# Two Helices on a Helical Target: A Walk Along the Interface

Our target today is an OmpH family outer membrane protein from Bacteria, and the sequence shown may be one domain of it. Our binder is a small two-helix protein of 67 residues. Everything here is computed, not measured: the structures are models, and each statement about binding is a prediction drawn from them.

The target sequence: MQKKKDAMQQKLDERQSKLVQFKKELDKQSMMLSMDAKEDKAKEFERQRREFKYFYDDLVQQMRKTELEAKKKLVRELEKVISKIGKEGKYDLILERRTSGIMHYSKALDITDEVTKAYDRSKQ

The starting binder: SESEIIREGAEILAEIGALMAQADQIDEASEGASPEAREENQRRVIEIWLEAMELAERFIRLMARLQ

Here is the predicted structure of the unmutated complex.
Amino acid sequence: MQKKKDAMQQKLDERQSKLVQFKKELDKQSMMLSMDAKEDKAKEFERQRREFKYFYDDLVQQMRKTELEAKKKLVRELEKVISKIGKEGKYDLILERRTSGIMHYSKALDITDEVTKAYDRSKQ
Amino acid sequence: SESEIIREGAEILAEIGALMAQADQIDEASEGASPEAREENQRRVIEIWLEAMELAERFIRLMARLQ
Repeated sequence: MQKKKDAMQQKLDERQSKLVQFKKELDKQSMMLSMDAKEDKAKEFERQRREFKYFYDDLVQQMRKTELEAKKKLVRELEKVISKIGKEGKYDLILERRTSGIMHYSKALDITDEVTKAYDRSKQ
Repeated sequence: SESEIIREGAEILAEIGALMAQADQIDEASEGASPEAREENQRRVIEIWLEAMELAERFIRLMARLQ
């Protein structure tokens, strides 16, 4: 994983360096450049932007994967806490209300705060 | 914490997305602009992309802390 991140960083550094150089040339010599030279630089700039957009898409996918893995870890940790609460409180069934099709329940049956507090303590 | 790093990473990516959208809007505005306005807009777009790349570098360093 570190080797992959180093490669991404190197590619980013290369693109950044090219863009900084392009900006300097644009600021310094814009009146001195021929129309053909300006067109060539604009094409290279558009190439760098396209390549960065693909790179950005990769970062977004990396983030989605990271978020999914963190959610899975949280669910497994919560399942342990919920199982302990269920055993200690002698519950026969504990359901997640959003996905379980419950049409009605009394607020006294909602153990969300207890689970949250128990989970927070388990992370101390 | 891990959750704070993940939240911060998501915020960085959203900021990059907003910067890229801003640059696209400037490009669209340039299609009828004078030559002077087009050059100025090109400089603004380059600065926006440099900022986006700096944020991407920050994102990479931030995500490395989760590994």

## The site and the starting contacts

The site runs along helical stretches of the target, from about K5 to A70. It mixes greasy and aromatic residues, such as L12, L19, F52, Y56, L59 and M63, with charged ones, such as D27, R49, K53 and E67.

The starting binder answers in kind. On its first helix, I6, L13, I16 and M20 cover the greasy surface, while D24 and D27 pair with the target's R49. On its second helix, I46, L50, M53, F59 and I60 do the greasy work, and R43 pairs with the target's D27. One blemish: the binder's E57 sits near the target's D13, negative beside negative.

## The greasy seam and its rim

Step 1 makes four changes: I6K, L13I, A56R and M63R. Binding to the target after this set: much reduced, tentatively. The running best stays put. Before, I6 rests on the target's M63 and T66, L13 on Y56, L59, V60 and M63, A56 on L12 and F52, and M63 on the target's own M63. Afterwards the model finds no dependable placement for the binder. Perhaps three new positive charges suit this greasy surface poorly, but the set can't say which change matters most.

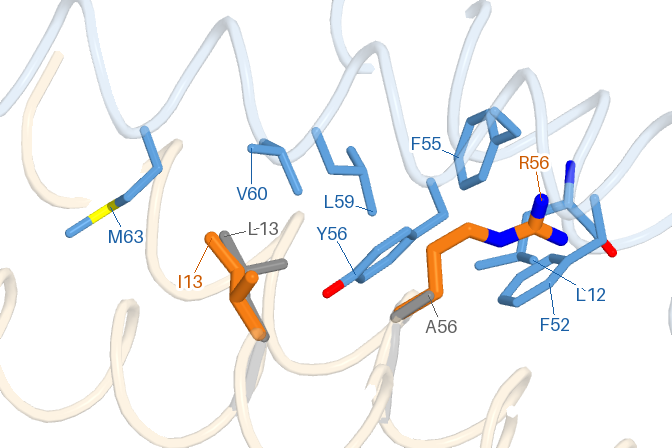
L13I and A56R, laid onto the earlier design's pose, with old side chains gray, new ones orange, and the target's L12, F52, F55, Y56, L59, V60 and M63 blue. In every panel, a dashed line is a polar contact in that particular model; the description keeps to bonds found in a majority of the models.

Step 2 brings D24M, E47L, L50R and E57F. This variant is likely to bind the target about as well as the running best, which is unchanged. M24 gives up the salt bridges to the target's R49 and K53, and L47 loses K23. R50 trades L19 and V20 for L26, a salt bridge with D27 and a hydrogen bond to S30. F57 swaps its awkward neighbor D13 for L19, V20 and K23. The whole pose shifts, so gains and losses may simply offset.

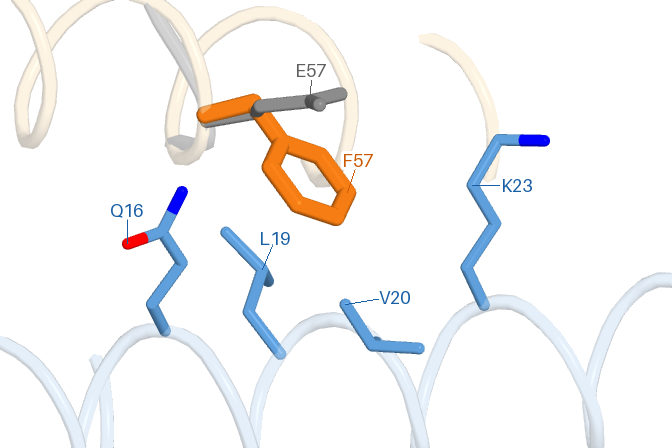
E57F, with the old binder laid onto the new pose, beside the target's Q16, L19, V20 and K23.

Step 3 tries G17A, I26L, Q42E and M63L. In terms of binding the target, the set presumably makes the binder on par with the running best, so nothing carries forward. A17 still only grazes Y56, and position 26 faces no steady partner before or after. E42 drops Q42's light touches on F22, L26, A42 and F45. L63 settles for light contact with the target's Q62, M63 and T66. These are mostly edge contacts, which may be why little moves.

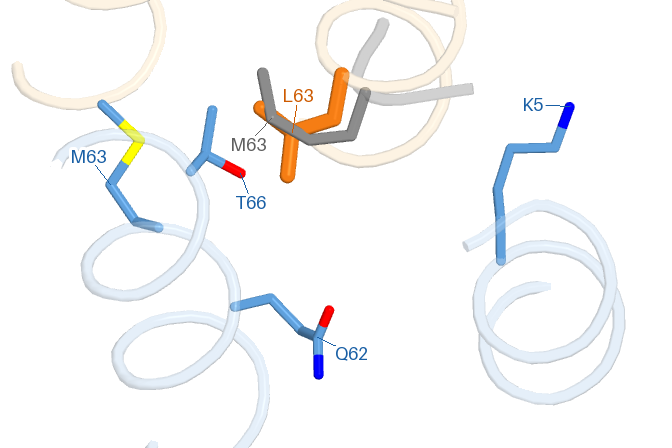
M63L at the end of the second helix, with the target's K5, Q62, M63 and T66.

Step 4 is L13V, E39Q, Q42H and L50E. Binding to the target after these changes: about unchanged, tentatively, and the running best stands. V13, shorter than leucine, keeps its backbone hydrogen bond to Y56 and its hold on Y56 and V60, but loses L59 and M63. H42 now rests on F45, Q39 grazes L33, and E50 leaves L19 and V20 for L26. The unchanged A10 picks up M63, perhaps part of the compensation.

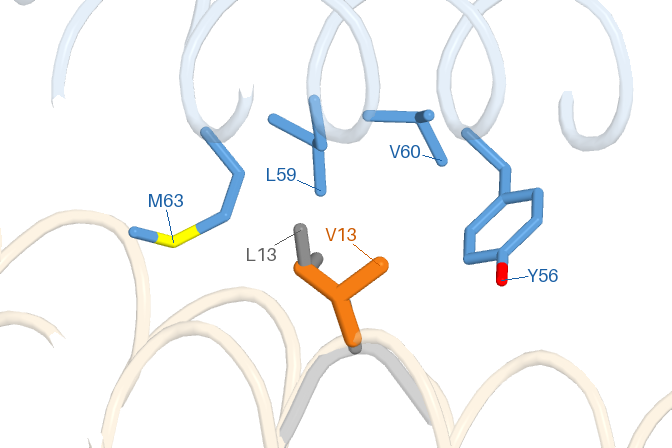
L13V, with the old binder laid onto the new pose, near the target's Y56, L59, V60 and M63.

## From the ends to the middle

Step 5 changes E2R, G9Y, I16K and R43V. This variant is likely to bind the target far less avidly than the running best, and it is set aside. E2 had a salt bridge with the target's K73, G9 a light touch on M63, I16 a greasy contact with F52 and Y56, and R43 a salt bridge with D27. No reliable pose replaces them. R2 would bring positive charge toward positive K73, a plausible cost among several.

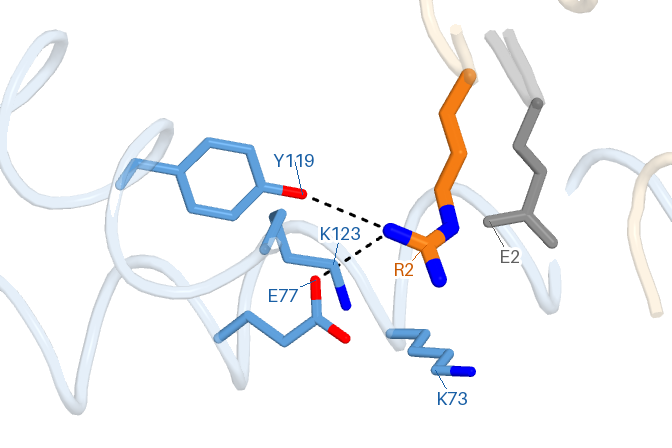
E2R at the start of the first helix, with the target's K73, E77, Y119 and K123.

Step 6 is I16M, A52Y, I60Q and Q67R. In terms of binding the target, these changes presumably make the binder inferior to the running best, which we keep. M16 holds Y56 and gains L59 but loses F52. Y52 reaches F55 and Y56 and hydrogen-bonds to the target's backbone at F52 and Y56. Q60 exchanges F55 for M8, and R67 loses a light touch on M1. Nearby, L13 loses Y56 and A56 loses F52. New hydrogen bonds may not repay that lost greasy contact.

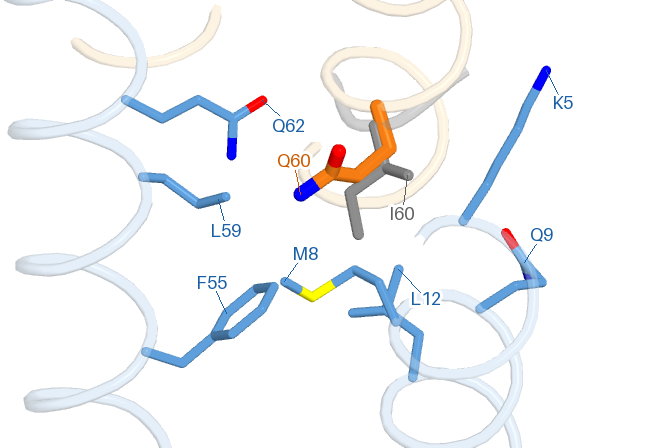
I60Q on the second helix, with the target's K5, M8, Q9, L12, F55, L59 and Q62.

Step 7 pairs Q42S with M53W. Binding to the target after both: about unchanged, tentatively, so the running best remains. S42 loses the light contacts of Q42. W53, though much larger than methionine, still covers the target's L12, R15, L19 and F52, giving up only Q16. One greasy side chain seems able to stand in for another here.

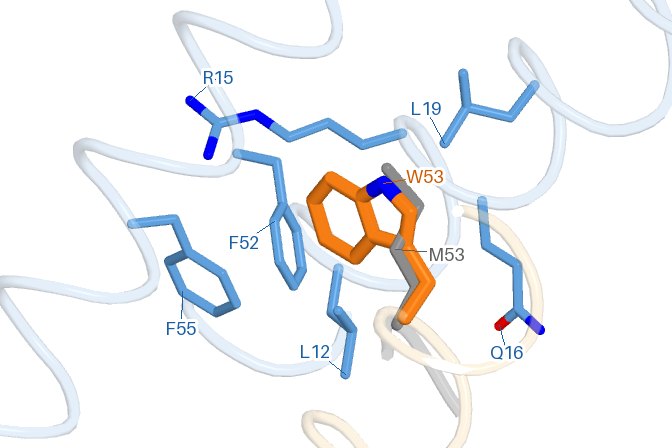
M53W in the second helix, with the target's L12, R15, Q16, L19, F52 and F55.

Step 8 takes I6D, L13N, D24K and E57F together. The variant is likely to bind the target far less avidly than the running best; none of it is kept. The starting contacts of I6 and L13 with the greasy patch, and of D24 with R49 and K53, have no trustworthy successors in the model. K24 would set positive charge against positive charge, and D6 would put charge on a greasy spot. Either could contribute.

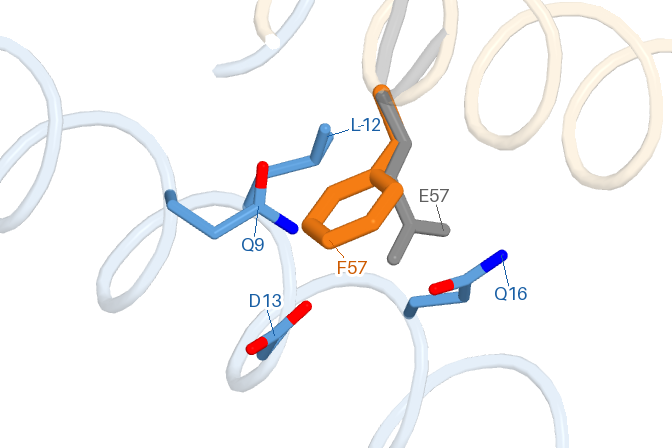
E57F, laid onto the earlier design's pose, with the target's Q9, L12, D13 and Q16.

## Along the second helix

Step 9 is R43K with L50V. In terms of binding the target, the pair presumably leaves the binder on par with the running best, which doesn't change. K43 keeps the positive charge yet forms no steady contact with D27. V50 moves from L19 and V20 to L26. Elsewhere E54 gains a salt bridge with K23, and M53 trades R15 for F22, which may balance the account.

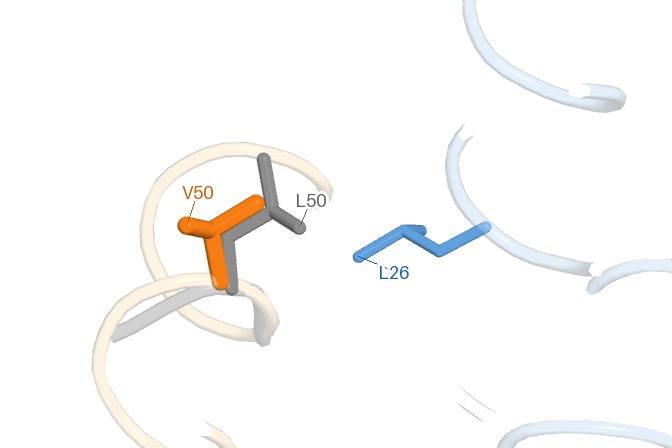
L50V, with the old binder laid onto the new pose, near the target's L26.

Step 10 is I46V with F59N. Binding to the target after the two: about unchanged, tentatively; neither is adopted. V46 keeps all of isoleucine's partners, L19, F22, K23 and F45, as a similar greasy side chain might. N59 only grazes L59 and M63, where F59 sat firmly, and I6 loses M63. The contacts don't explain why those losses cost so little.

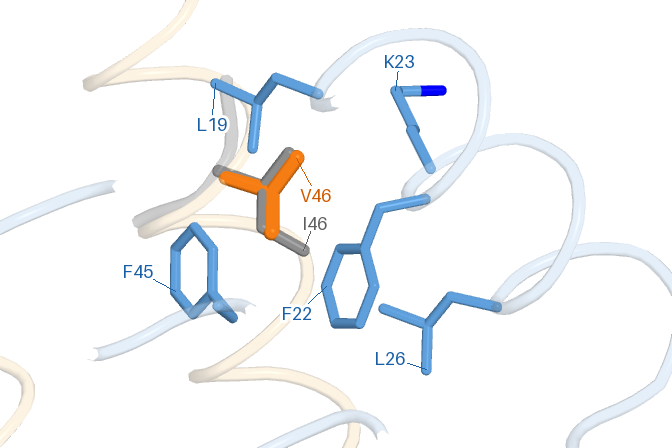
I46V in the second helix, with the target's L19, F22, K23, L26 and F45.

Step 11 is W49F with E57N. This variant is likely to bind the target more avidly than the running best, so both changes carry forward. F49 keeps R49 and F52, gives up K53 and gains F45. N57 replaces the negative charge near D13 with a hydrogen bond to Q9 and contact with L12. Removing that like-charge clash may help, though the two changes are never separated. D24 loses its bridge to K53, while E54 gains a hydrogen bond to Q16.

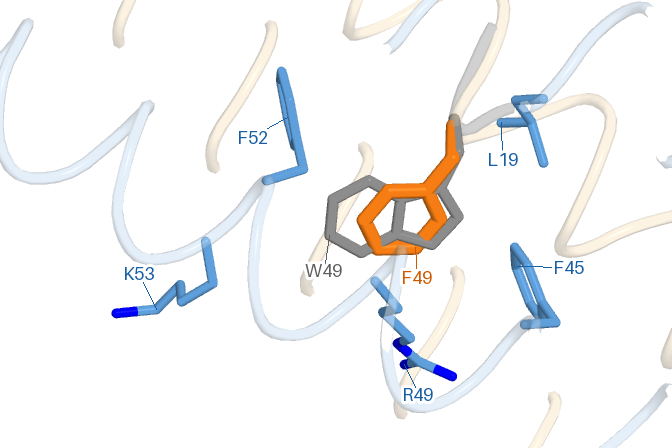
W49F in the second helix, with the target's L19, F45, R49, F52 and K53.

Step 12 is A10L with A64S. In terms of binding the target, they presumably make the binder on par with the running best, and both are dropped. L10 turns alanine's light touch on M63 and E67 into firm contact. S64 still just grazes K5. Meanwhile I60 loses L59, which may offset the gain.

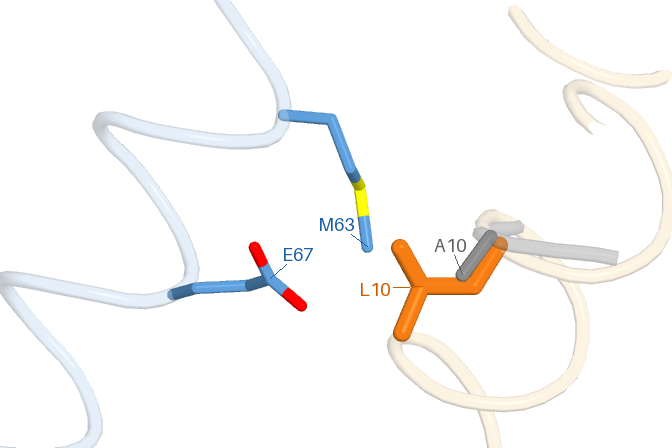
A10L in the first helix, with the target's M63 and E67.

## Back to the first helix

Step 13 makes E2Y, A10R, M20F and R43Q. Binding to the target after these four: improved, tentatively, and all four join the running best. Y2 gives up the salt bridge with K73 and rests on A70. R10 forms a salt bridge with E67, where opposite charges meet. F20 keeps methionine's partners, F52, K53 and Y56. Q43 keeps only light contact around D27. R10's new charge pair may contribute, but the set hides each share.

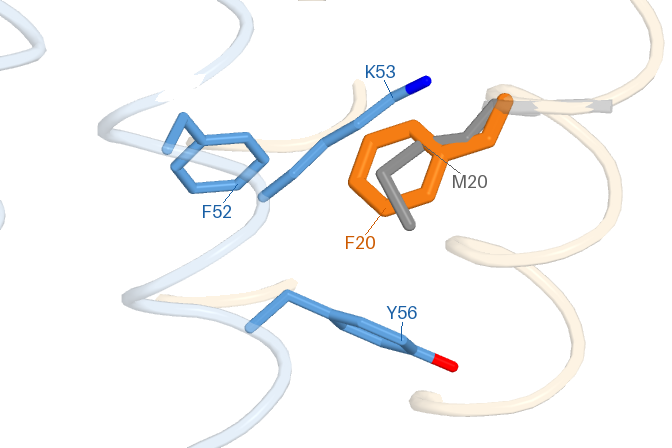
M20F in the first helix, with the target's F52, K53 and Y56.

Step 14 is I6W with R10E. The variant is likely to bind the target about as well as the running best, which stays. W6 holds the same M63, T66 and E67 as isoleucine did. E10 now sits near E67, negative beside negative, but rests on M63. Y2 loses A70, while Q67 gains M1. The contacts leave it unclear why losing the R10 salt bridge isn't costlier.

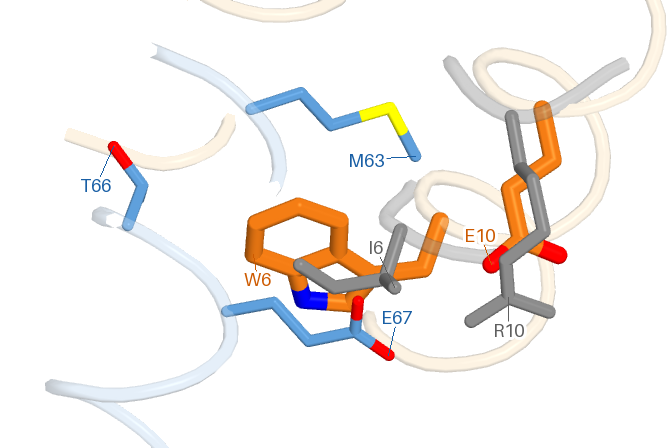
I6W and R10E in the first helix, with the target's M63, T66 and E67.

Step 15 is R10A, F49Q, F59Y and I60E. In terms of binding the target, this presumably makes the binder inferior to the running best, so we move on without it. A10 loses the salt bridge with E67. Q49 still reaches R49 and F52, and adds L19 and F45. Y59 keeps L59 and M63 and gains hydrogen bonds to Q62 and the backbone of L59. E60 keeps L12 and L59 but loses M8, Q9 and F55; a charge may suit that greasy pocket badly.

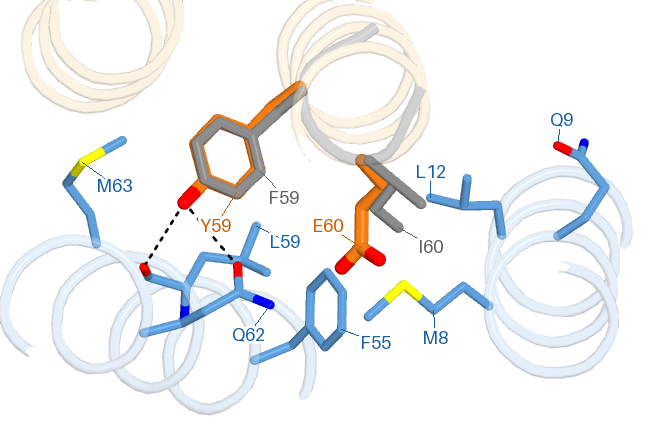
I60E and F59Y in the second helix, with the target's M8, Q9, L12, F55, L59, Q62 and M63.

Step 16 is Y2E, Q43R, I60L and Q67N. Binding to the target after these: about unchanged, tentatively, with nothing carried forward. E2 and R43 restore the salt bridges with K73 and D27. L60 keeps M8, Q9, L12 and L59, losing only F55, and N67 merely grazes K5. Leucine's similar size and greasiness may explain its easy fit at 60.

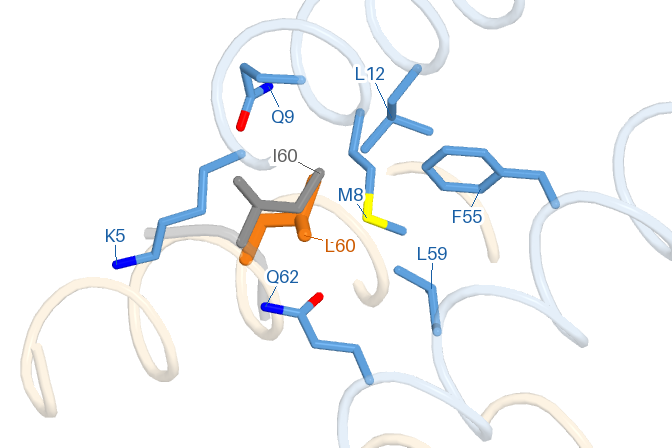
I60L in the second helix, with the target's K5, M8, Q9, L12, F55, L59 and Q62.

## Around L50

Step 17 is A23L with L50K. This variant is likely to bind the target far less avidly than the running best, which is retained. L23 gains firm contact with R49. K50 exchanges a solid hold on L19 and V20 for light touches on L19 and K23, and lysine beside lysine may be unwelcome. D24 also loses K53, E39 loses K38, and I46 moves from L19 to L26.

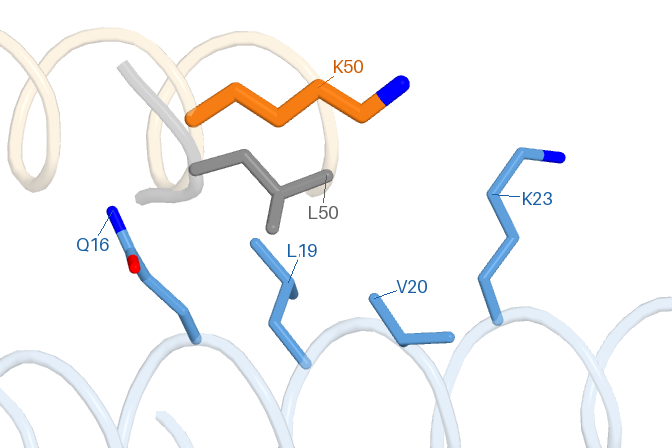
L50K in the second helix, with the target's Q16, L19, V20 and K23.

Step 18 is L13M, Q43E, L50R and Q67L. In terms of binding the target, the set presumably makes the binder far inferior to the running best, and it goes no further. M13 keeps everything but M63. E43 loses its light contacts near D27, and L67 moves from K5 to M8, Q9 and L12. R50 gains L26 and a salt bridge with D27, much as in step 2, but I46 and E47 both lose K23. One new charge pair may not cover those losses.

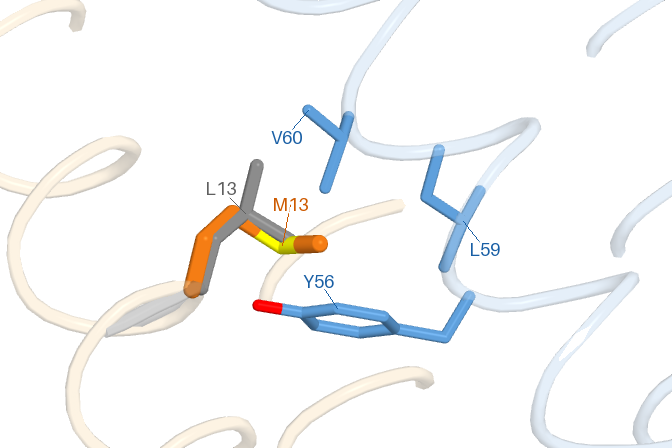
L13M, with the old binder laid onto the new pose, near the target's Y56, L59 and V60.

Step 19 is L50V with M53L. Binding to the target after the pair: much reduced, tentatively, and the running best holds. V50, shorter than leucine, has no steady partner. L53 keeps L19 and F52 but loses L12, R15 and Q16. I46 lets go of L19, F22 and K23. Less greasy reach may be the trouble, though L50V was roughly neutral beside R43K in step 9, on an earlier background.

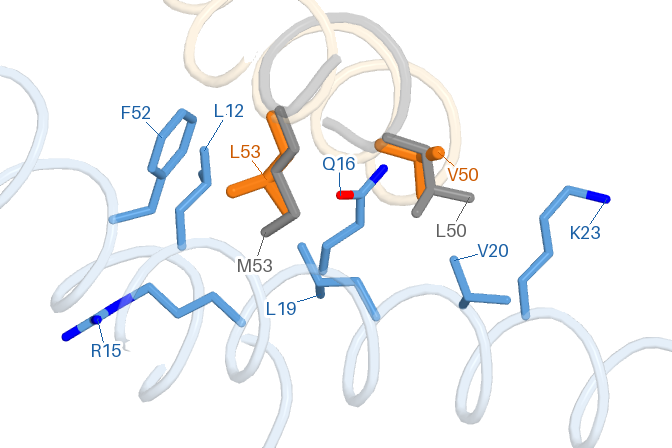
M53L and L50V in the second helix, with the target's L12, R15, Q16, L19, V20, K23 and F52.

## What this target wants

The overall best is the design from step 13, carrying E2Y, A10R, M20F, R43Q, W49F and E57N. It is predicted to bind far better than the start.

The final binder: SYSEIIREGREILAEIGALFAQADQIDEASEGASPEAREENQQRVIEIFLEAMELANRFIRLMARLQ

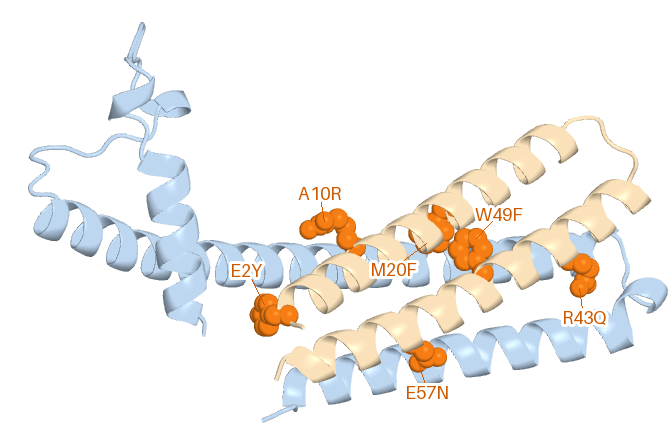
The whole final complex, target pale blue and binder pale orange, with the side chains that differ from the start as orange spheres.

The predictions favor a greasy core from both helices. Position 6 takes isoleucine or tryptophan; lysine and aspartate there appear only in sets that fare far worse. Position 13 keeps leucine, with valine tolerated. Position 60 wants isoleucine or leucine, since glutamine and glutamate both come in weaker sets. Position 46 accepts isoleucine or valine, and position 53 methionine or tryptophan. Phenylalanine at 20 and 49 belongs to the sets that improve, without proof of its own share.

Around that core, charge should answer charge. An acid at 24 faces the target's R49 and K53, and lysine there appears in a set that fails badly. Asparagine at 57 avoids crowding D13 with another negative charge. Positions 2, 10 and 43 are more forgiving: their salt bridges come and go without a clear predicted cost.

Position 50 asks for caution. Arginine, glutamate and valine pass in early mixtures, but in the final background every set that replaces leucine is predicted to fare far worse. Leucine is the favored choice, though no step tests it alone. Above all, avoid placing charge on the greasy seam, and don't count on a new polar contact to repay lost greasy ones.